A phenylalanine on a beta strand of the RNA-binding protein Hfq offers its flat ring to an approaching binder. Hfq is the target here, and the site extends from that ring across neighbouring strands and loops to a helix near the N-terminus.

Target sequence: MAGERAQNLQDTFLNHVRKNKIPLTIFLVNGVKLQGVVTWFDNFCVLLRRDGHSQLVYKHAISTIMPGHPVQLFEPDETAEKA

Starting minibinder, 70 residues in three helices: SIEELKEEVLRVADEALEEIKEQGRITEENKEKVMDGVREIVEKAEDPRYLRSLIALIKIQAAIRRAAQQ

Co-folded model of the target and the binder:
Amino acid sequence: MAGERAQNLQDTFLNHVRKNKIPLTIFLVNGVKLQGVVTWFDNFCVLLRRDGHSQLVYKHAISTIMPGHPVQLFEPDETAEKA
Amino acid sequence: SIEELKEEVLRVADEALEEIKEQGRITEENKEKVMDGVREIVEKAEDPRYLRSLIALIKIQAAIRRAAQQ
């Protein structure tokens, strides 16, 4: 059941980058680097599109995901604690 | 500073990849390939907001990965 909270955070991120067409760099555990925009995802995989080609990427093969643009996932409260 | 944020991104990325290596899912060699790619992206970054978002995302992704491993 602890995985449900983690899944919600991941879904939030993936939805954000999909909706805003934010390009991603995905590093796989085998050292491969993939680049593209998320067009679809579910609990197990992510579909990346680049140059008219699609790649199905299994989440368990991913080591790191890095967006190409800033993604705001933190609440304004954290930035306002100084105020 | 931007340099401190870049160092923090690299530190949290290395820690996350080390955890994956301890789980037997990535070799040291492949970890180094991933770190080289991360470093290249970080070195080009000039926006502190972007760097802060990377730090947060890497930590969140590590937490997601730990939860999935149970």
């Amino acid at each position: 059941m602890a995985g449900e909270r983690a899944q919600n955070l991941q879904d939030t991120f993936l939805n954000h980058v999909r909706k805003n067409k934010i390009p991603l760099t995905i590093f796989l555990v085998n050292g491969v680097k993939l680049q593209g925009v998320v067009t679809w995802f579910d609990n197990f995989c992510v579909l990346l599109r680049r140059d008219g080609h699609s790649q199905l990427v299994y989440k368990h093969a991913i080591s790191t995901i890095m967006p190409g643009h800033p993604v705001q996932l933190f609440e304004p409260d954290e930035t306002a604690e100084k105020a | 500073s931007i340099e401190e944020l870049k160092e923090e991104v690299l530190r949290v990325a290395d820690e996350a990849l080390e955890e994956i290596k301890e789980q037997g899912r990535i070799t040291e060699e492949n970890k180094e390939k991933v770190m080289d790619g991360v470093r290249e992206i970080v070195e080009k970054a000039e926006d502190p907001r972007y760097l802060r978002s990377l730090i947060a995302l890497i930590k969140i992704q590590a937490a997601i990965r730990r939860a999935a491993q149970q």

The binder's second helix covers the ring, Hfq's Phe27, while its third runs along Hfq's N-terminal helix and the stretch from Ser63 to Pro70. All structures and binding effects here are computed, so experiments might show something different. Each mutant alters the current lead, the best binder so far.

## Mutant 1

Q: What does V38K/R49N do to the starting design?

A: It is predicted to impair binding. In the binder's second helix, Val38 rests against Hfq's Phe27 and Met66. Lysine keeps both and hydrogen-bonds to Hfq's Thr64, but binder Ile41 loses target Thr25. Position 49 stays peripheral. A charge beside nonpolar groups may cost more than the bond repays, though neither mutation is tested alone.

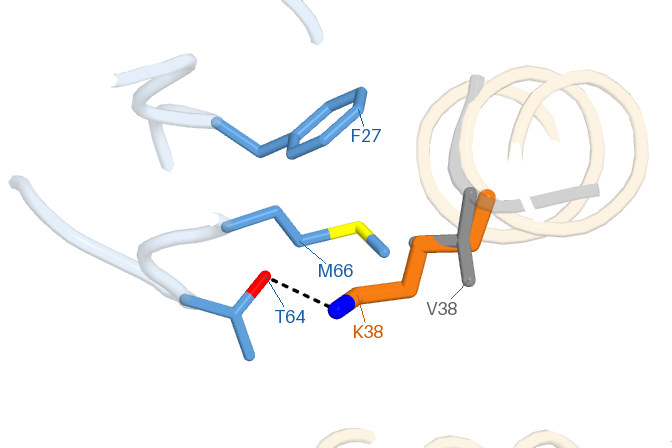
V38K beside Hfq's Phe27, Thr64 and Met66, with the old side chain gray, the new one orange and target residues blue. Throughout, dashed lines are the polar contacts of just the one model drawn; a bond that most other predictions lack is treated as absent in the text.

## Mutant 2

Q: How does G37V/A67F fare?

A: The predicted loss is large. Valine leans on Hfq's Phe27, which the second helix's Gly37 only grazes, but binder Ile41 loses that ring and target Thr25. In the third helix, Phe67 finds no steady partner. The valine may displace an established contact, although the blame could be shared.

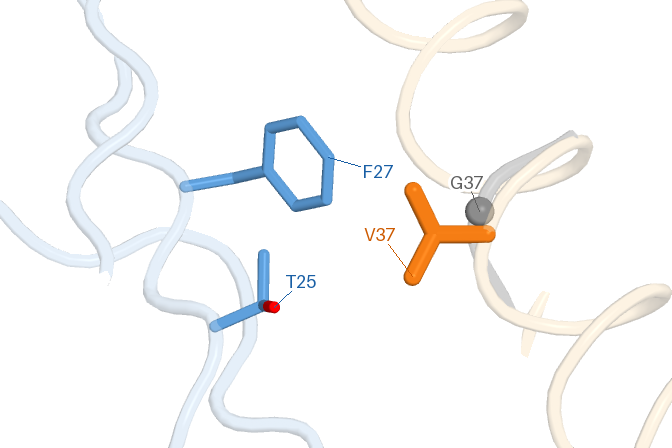
G37V near Hfq's Thr25 and Phe27, with the old binder laid onto the new pose.

## Mutant 3

Q: Does I64L, in the third helix, matter?

A: Predicted binding is about the same. Leucine keeps isoleucine's contacts with Hfq's Ala6 and Gln10 and adds Gln7, while binder Arg65 loses its hydrogen bond to the target's Ser63 backbone. Either nonpolar shape seems to fit, and Ile64 stays.

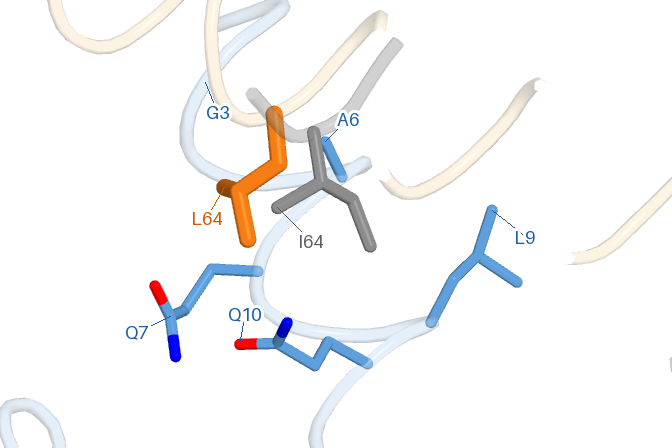
I64L beside Hfq's Ala6, Gln7 and Gln10.

## Mutant 4

Q: What comes of N30L/L57Y?

A: The modelled interaction gets weaker. The binder's Asn30, in the second helix, hydrogen-bonds to the backbone of Hfq's own Asn30, which a leucine side chain cannot do. In the third helix, Tyr57 keeps target Phe13 but trades Pro67 for Ile65 and Leu73. Binder Arg65 also loses its backbone bond. Either mutation could be responsible.

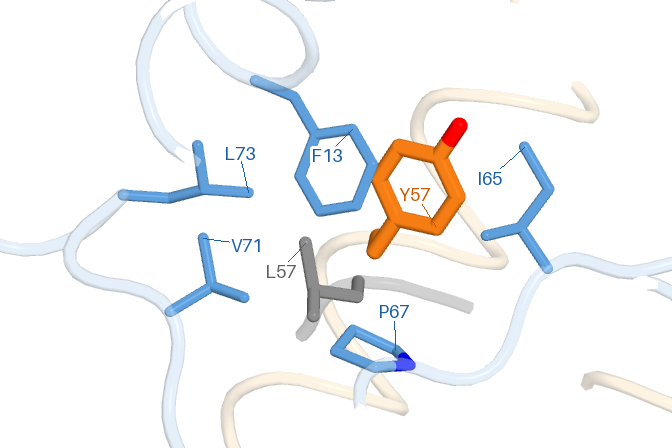
L57Y among Hfq's Phe13, Ile65, Pro67 and Leu73.

## Mutant 5

Q: What happens with S53Q, in the third helix?

A: This brings a large predicted gain and becomes the current lead. Serine hardly reaches Hfq's Pro70 and Val71, whereas glutamine lies against both and hydrogen-bonds to the Val71 backbone. Loops often leave backbone groups free, and the longer side chain apparently delivers its amide to one. That seems to outweigh losing binder Asn30's hydrogen bond and binder Leu54's contact with target Pro67.

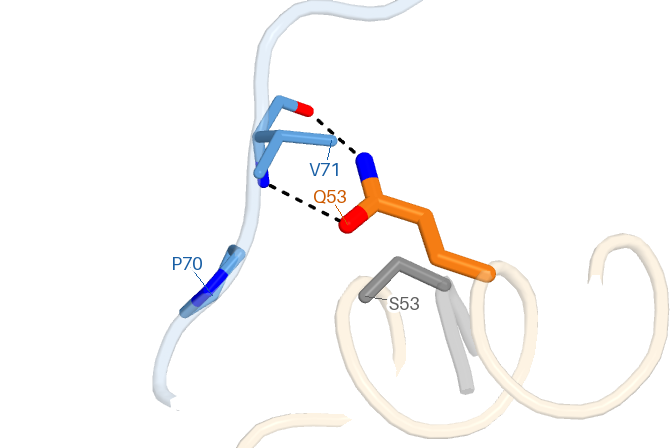
S53Q beside Hfq's Pro70 and Val71.

## Mutant 6

Q: How does Q53L compare with the current lead?

A: It is predicted to bind worse. Leucine still meets Hfq's Val71 but gives up the backbone bond and the Pro70 contact, suggesting that glutamine's polar tip matters. Elsewhere, binder Asn30 regains its hydrogen bond, while binder Gln61 loses its bond to target Ile65.

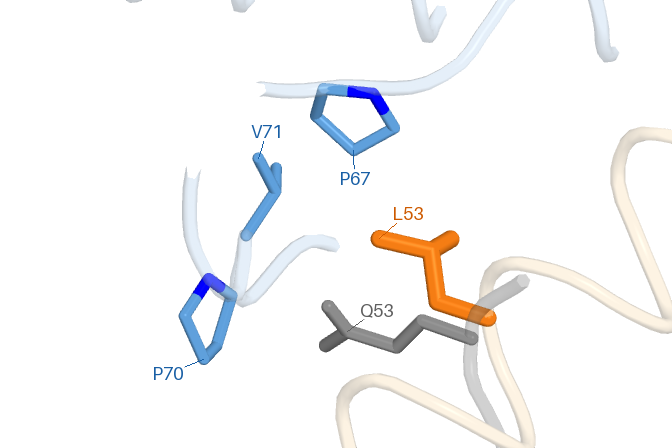
Q53L near Hfq's Pro67, Pro70 and Val71.

## Mutant 7

Q: What is the effect of V34I, in the second helix?

A: The modelled interaction is essentially unchanged. Isoleucine stays on Hfq's Phe27 and also reaches Gly31, and binder Asn30's hydrogen bond returns. Extra contact need not mean extra benefit, and the current lead keeps valine.

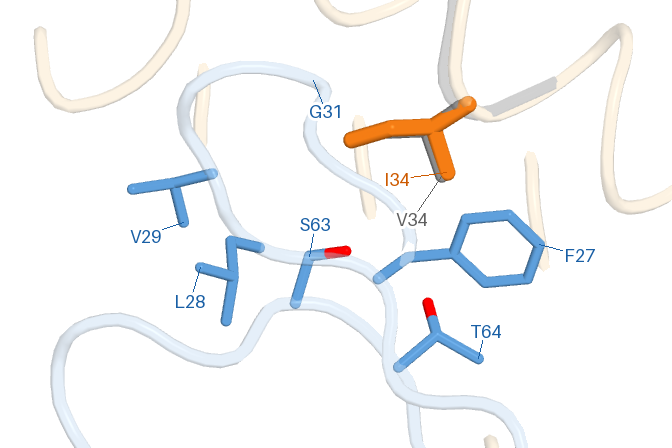
V34I beside Hfq's Phe27 and Gly31.

## Mutant 8

Q: And V34I/Q61R?

A: The pair is predicted to improve binding, and both mutations join S53Q in the current lead. In the third helix, Gln61 touches Hfq's Ile65 and bonds to its backbone. Arginine instead hydrogen-bonds to Hfq's Gln10 and the backbone of Lys59 and Ile62, its long, donor-rich side chain being well suited to carbonyl oxygens. Binder Ile20 also gains target Val29, and the contacts seen with V34I recur. Since V34I alone makes little difference, Q61R probably supplies the gain.

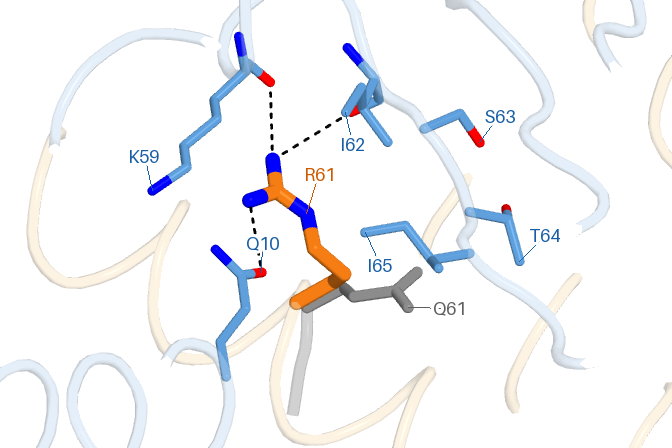
Q61R among Hfq's Gln10, Lys59, Ile62 and Ile65.

## Mutant 9

Q: What follows from R61N?

A: A predicted loss follows. Asparagine bonds to the backbone of Hfq's Ser63 in place of all arginine's partners, and binder Ile20 leaves target Val29. It is probably too short to bridge Hfq's Gln10 and the Lys59 region.

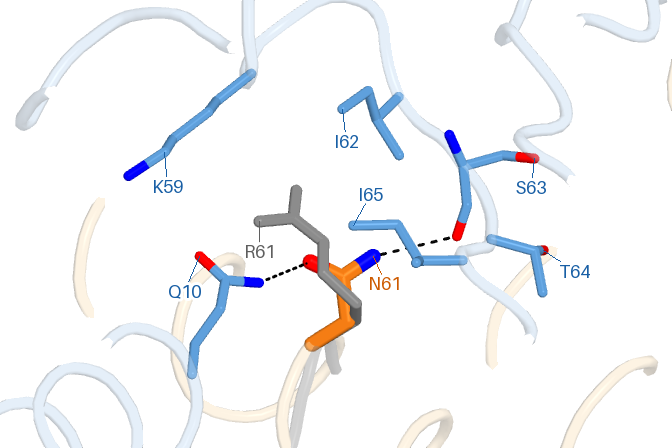
R61N near Hfq's Gln10, Lys59, Ile62 and Ser63.

## Mutant 10

Q: How does I26Y, in the loop after the first helix, turn out?

A: It is predicted to bind far worse. Tyrosine touches Hfq's Val29 just as isoleucine does, while binder Asn30 loses its hydrogen bond. The ring may crowd this corner, but the contacts do not explain so large an effect.

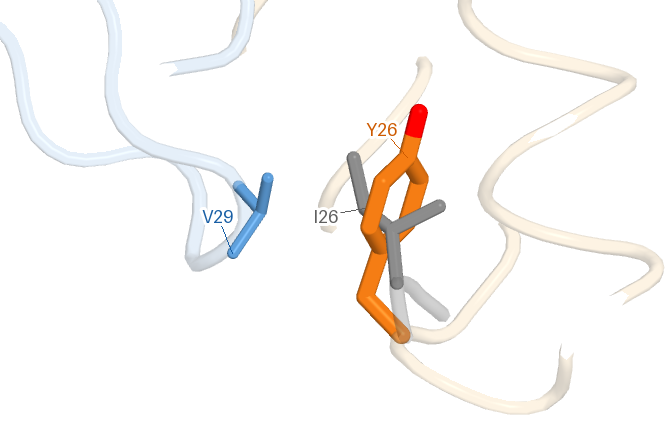
I26Y beside Hfq's Val29.

## Mutant 11

Q: What does R61L do?

A: The modelled interaction gets much weaker. Leucine sits against Hfq's Thr64 with none of arginine's hydrogen bonds, and binder Ile20 again loses target Val29. Glutamine and asparagine, which can still bond to backbone, give up less, so this spot appears to favor hydrogen-bond donors.

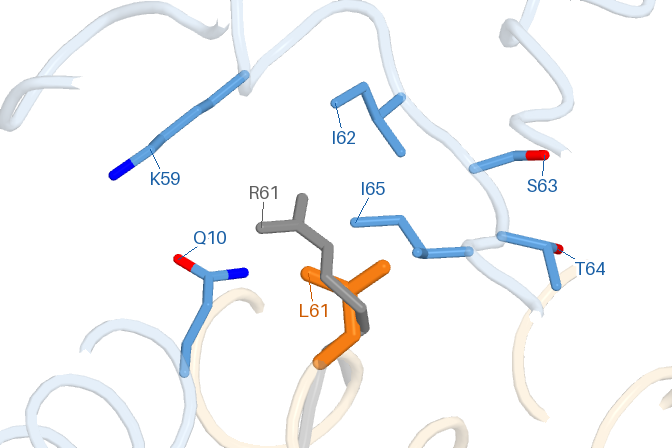
R61L near Hfq's Gln10, Lys59, Ile62 and Thr64.

## Mutant 12

Q: Where does L57Y/I64E land?

A: It is predicted to impair binding severely. Tyr57 again swaps Hfq's Pro67 for Ile65, and Glu64 only skims Hfq's Ala6, Gln7 and Gln10, where isoleucine sits snugly. Binder Ile60 loses target Gln10, and binder Arg61 its bond to target Lys59. A carboxylate plausibly prefers water to this surface, but its effect cannot be separated from the tyrosine's.

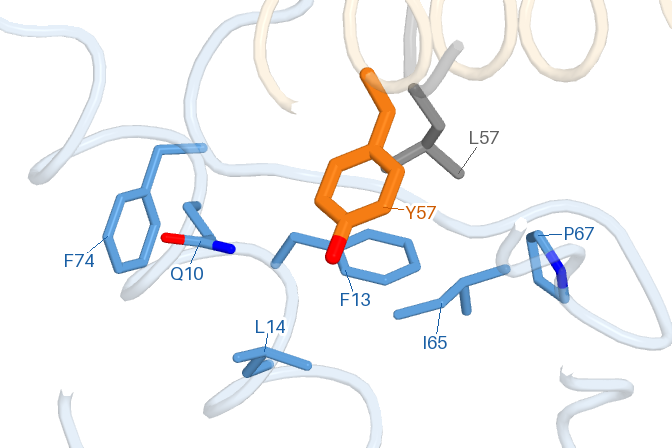
L57Y among Hfq's Phe13, Ile65 and Pro67.

## Mutant 13

Q: What about Q53M/K59Y?

A: The result is a large predicted loss. Methionine touches Hfq's Pro67 and Val71 but lacks glutamine's Pro70 contact and backbone bond. The binder's position 59 has no steady target contact before or after. The missing bond probably contributes, though an indirect effect of the tyrosine remains possible.

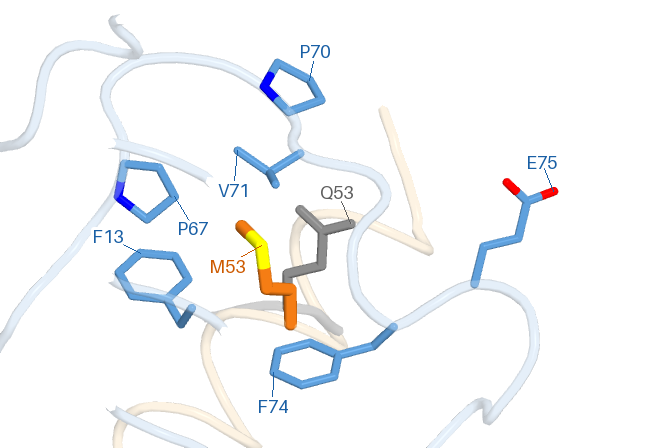
Q53M near Hfq's Pro67, Pro70 and Val71.

## Mutant 14

Q: Does K6R, in the first helix, make a difference?

A: Predicted binding holds level. Neither side chain steadily engages Hfq, and the positive charge is conserved. Binder Ile41 loses target Thr25 at no evident cost. The current lead keeps Lys6.

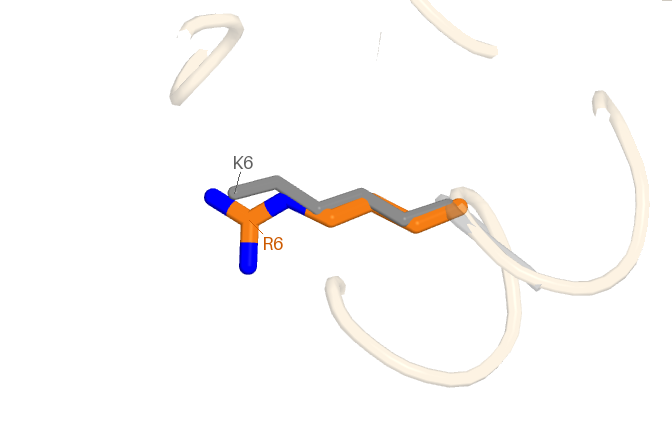
K6R, with no target residue close enough to be drawn.

## Mutant 15

Q: How does I58V, in the third helix, compare?

A: It is predicted to bind about equally well and is not carried forward. Isoleucine only brushes Hfq's Thr64, and valine brushes Thr64 and Met66, so there is probably little packing to lose.

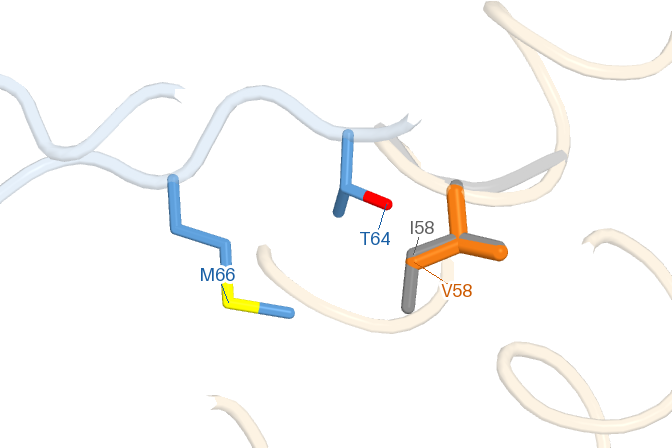
I58V near Hfq's Thr64 and Met66.

## Mutant 16

Q: What results from Q53A?

A: This mutant is predicted to bind worse. Alanine scarcely reaches Hfq's Val71 and Phe74, and its methyl group cannot hydrogen-bond. A new contact between binder Ala56 and target Phe74 apparently fails to compensate.

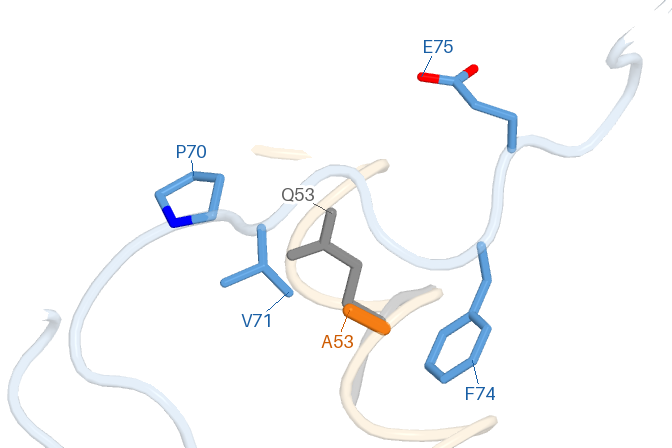
Q53A near Hfq's Pro70, Val71 and Phe74.

## Mutant 17

Q: How does the interface respond to L57H?

A: The modelled interaction becomes far weaker. Histidine keeps leucine's neighbours, Hfq's Phe13 and Pro67, but burying a polar ring against them may be costly. Elsewhere, binder Asp47 loses target Pro70 and binder Arg61 its bond to target Ile62, while binder Tyr50 gains target Gly68.

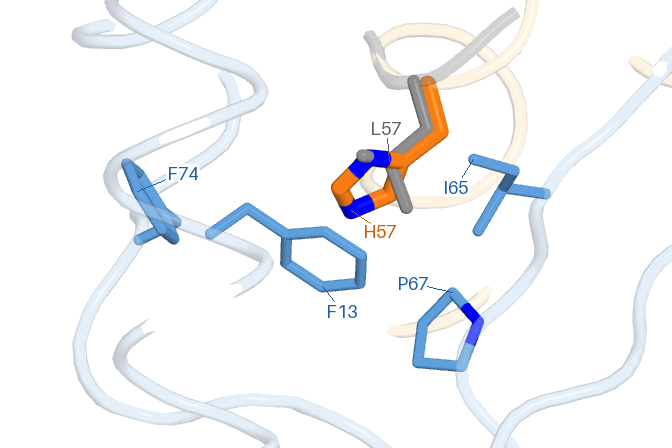
L57H beside Hfq's Phe13 and Pro67.

## Mutant 18

Q: What does N30V/G37A bring?

A: It brings a large predicted loss. Valine forfeits the backbone bond to Hfq's Asn30 and only grazes that loop. Ala37 meets target Phe27, but the binder's Ile34, Val38 and Ile41 lose Hfq's Gly31, Phe27 and Thr25, respectively. As with G37V, added bulk may shift the second helix, though position 37 is never changed alone.

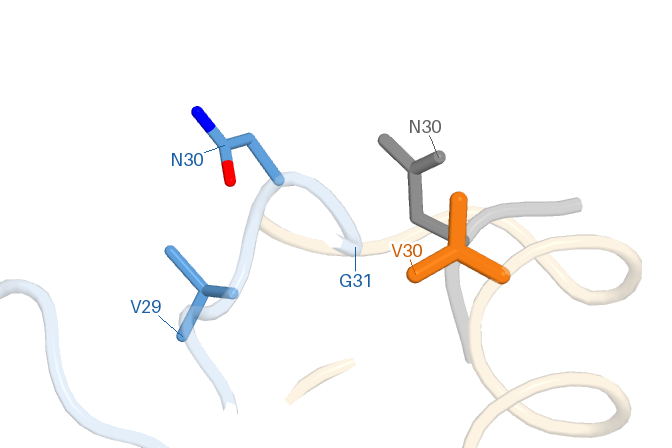
N30V beside Hfq's Val29, Asn30 and Gly31.

## The resulting design

The best design overall is mutant 8, which carries V34I/S53Q/Q61R and is predicted to bind far better than the start.

Final sequence: SIEELKEEVLRVADEALEEIKEQGRITEENKEKIMDGVREIVEKAEDPRYLRQLIALIKIRAAIRRAAQQ

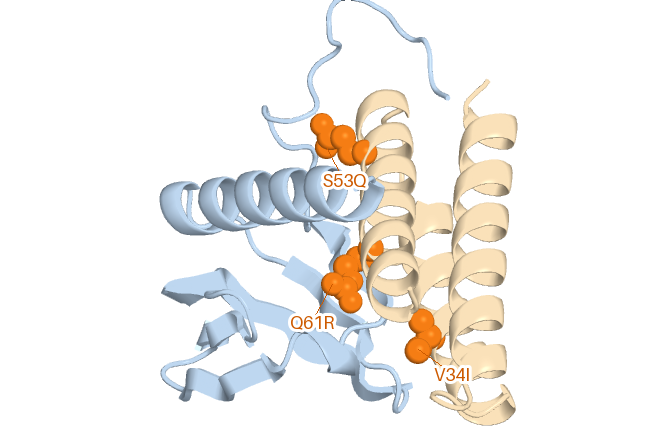
The final complex, with Hfq pale blue, the binder pale orange and the side chains of V34I/S53Q/Q61R as orange spheres.

## What Hfq wants from a binder

The predictions favor long polar side chains that reach Hfq's backbone: glutamine at binder position 53 for target Val71, and arginine at 61 for target Lys59 and Ile62, with a further bond to Gln10. Shorter or nonpolar replacements are predicted to bind worse at both positions.

Around these bonds, the models favor aliphatic packing. Binder Leu57 suits Hfq's Phe13 and Pro67, isoleucine or leucine at 64 suits its N-terminal helix, and valine or isoleucine at 34 joins binder Val38 and Ile41 over target Phe27.

The predictions argue against histidine at binder position 57 and tyrosine at 26. Less certainly, since the evidence comes from paired mutations, they favor keeping the binder's Asn30 and Gly37, and avoiding tyrosine at 57, lysine at 38 and glutamate at 64.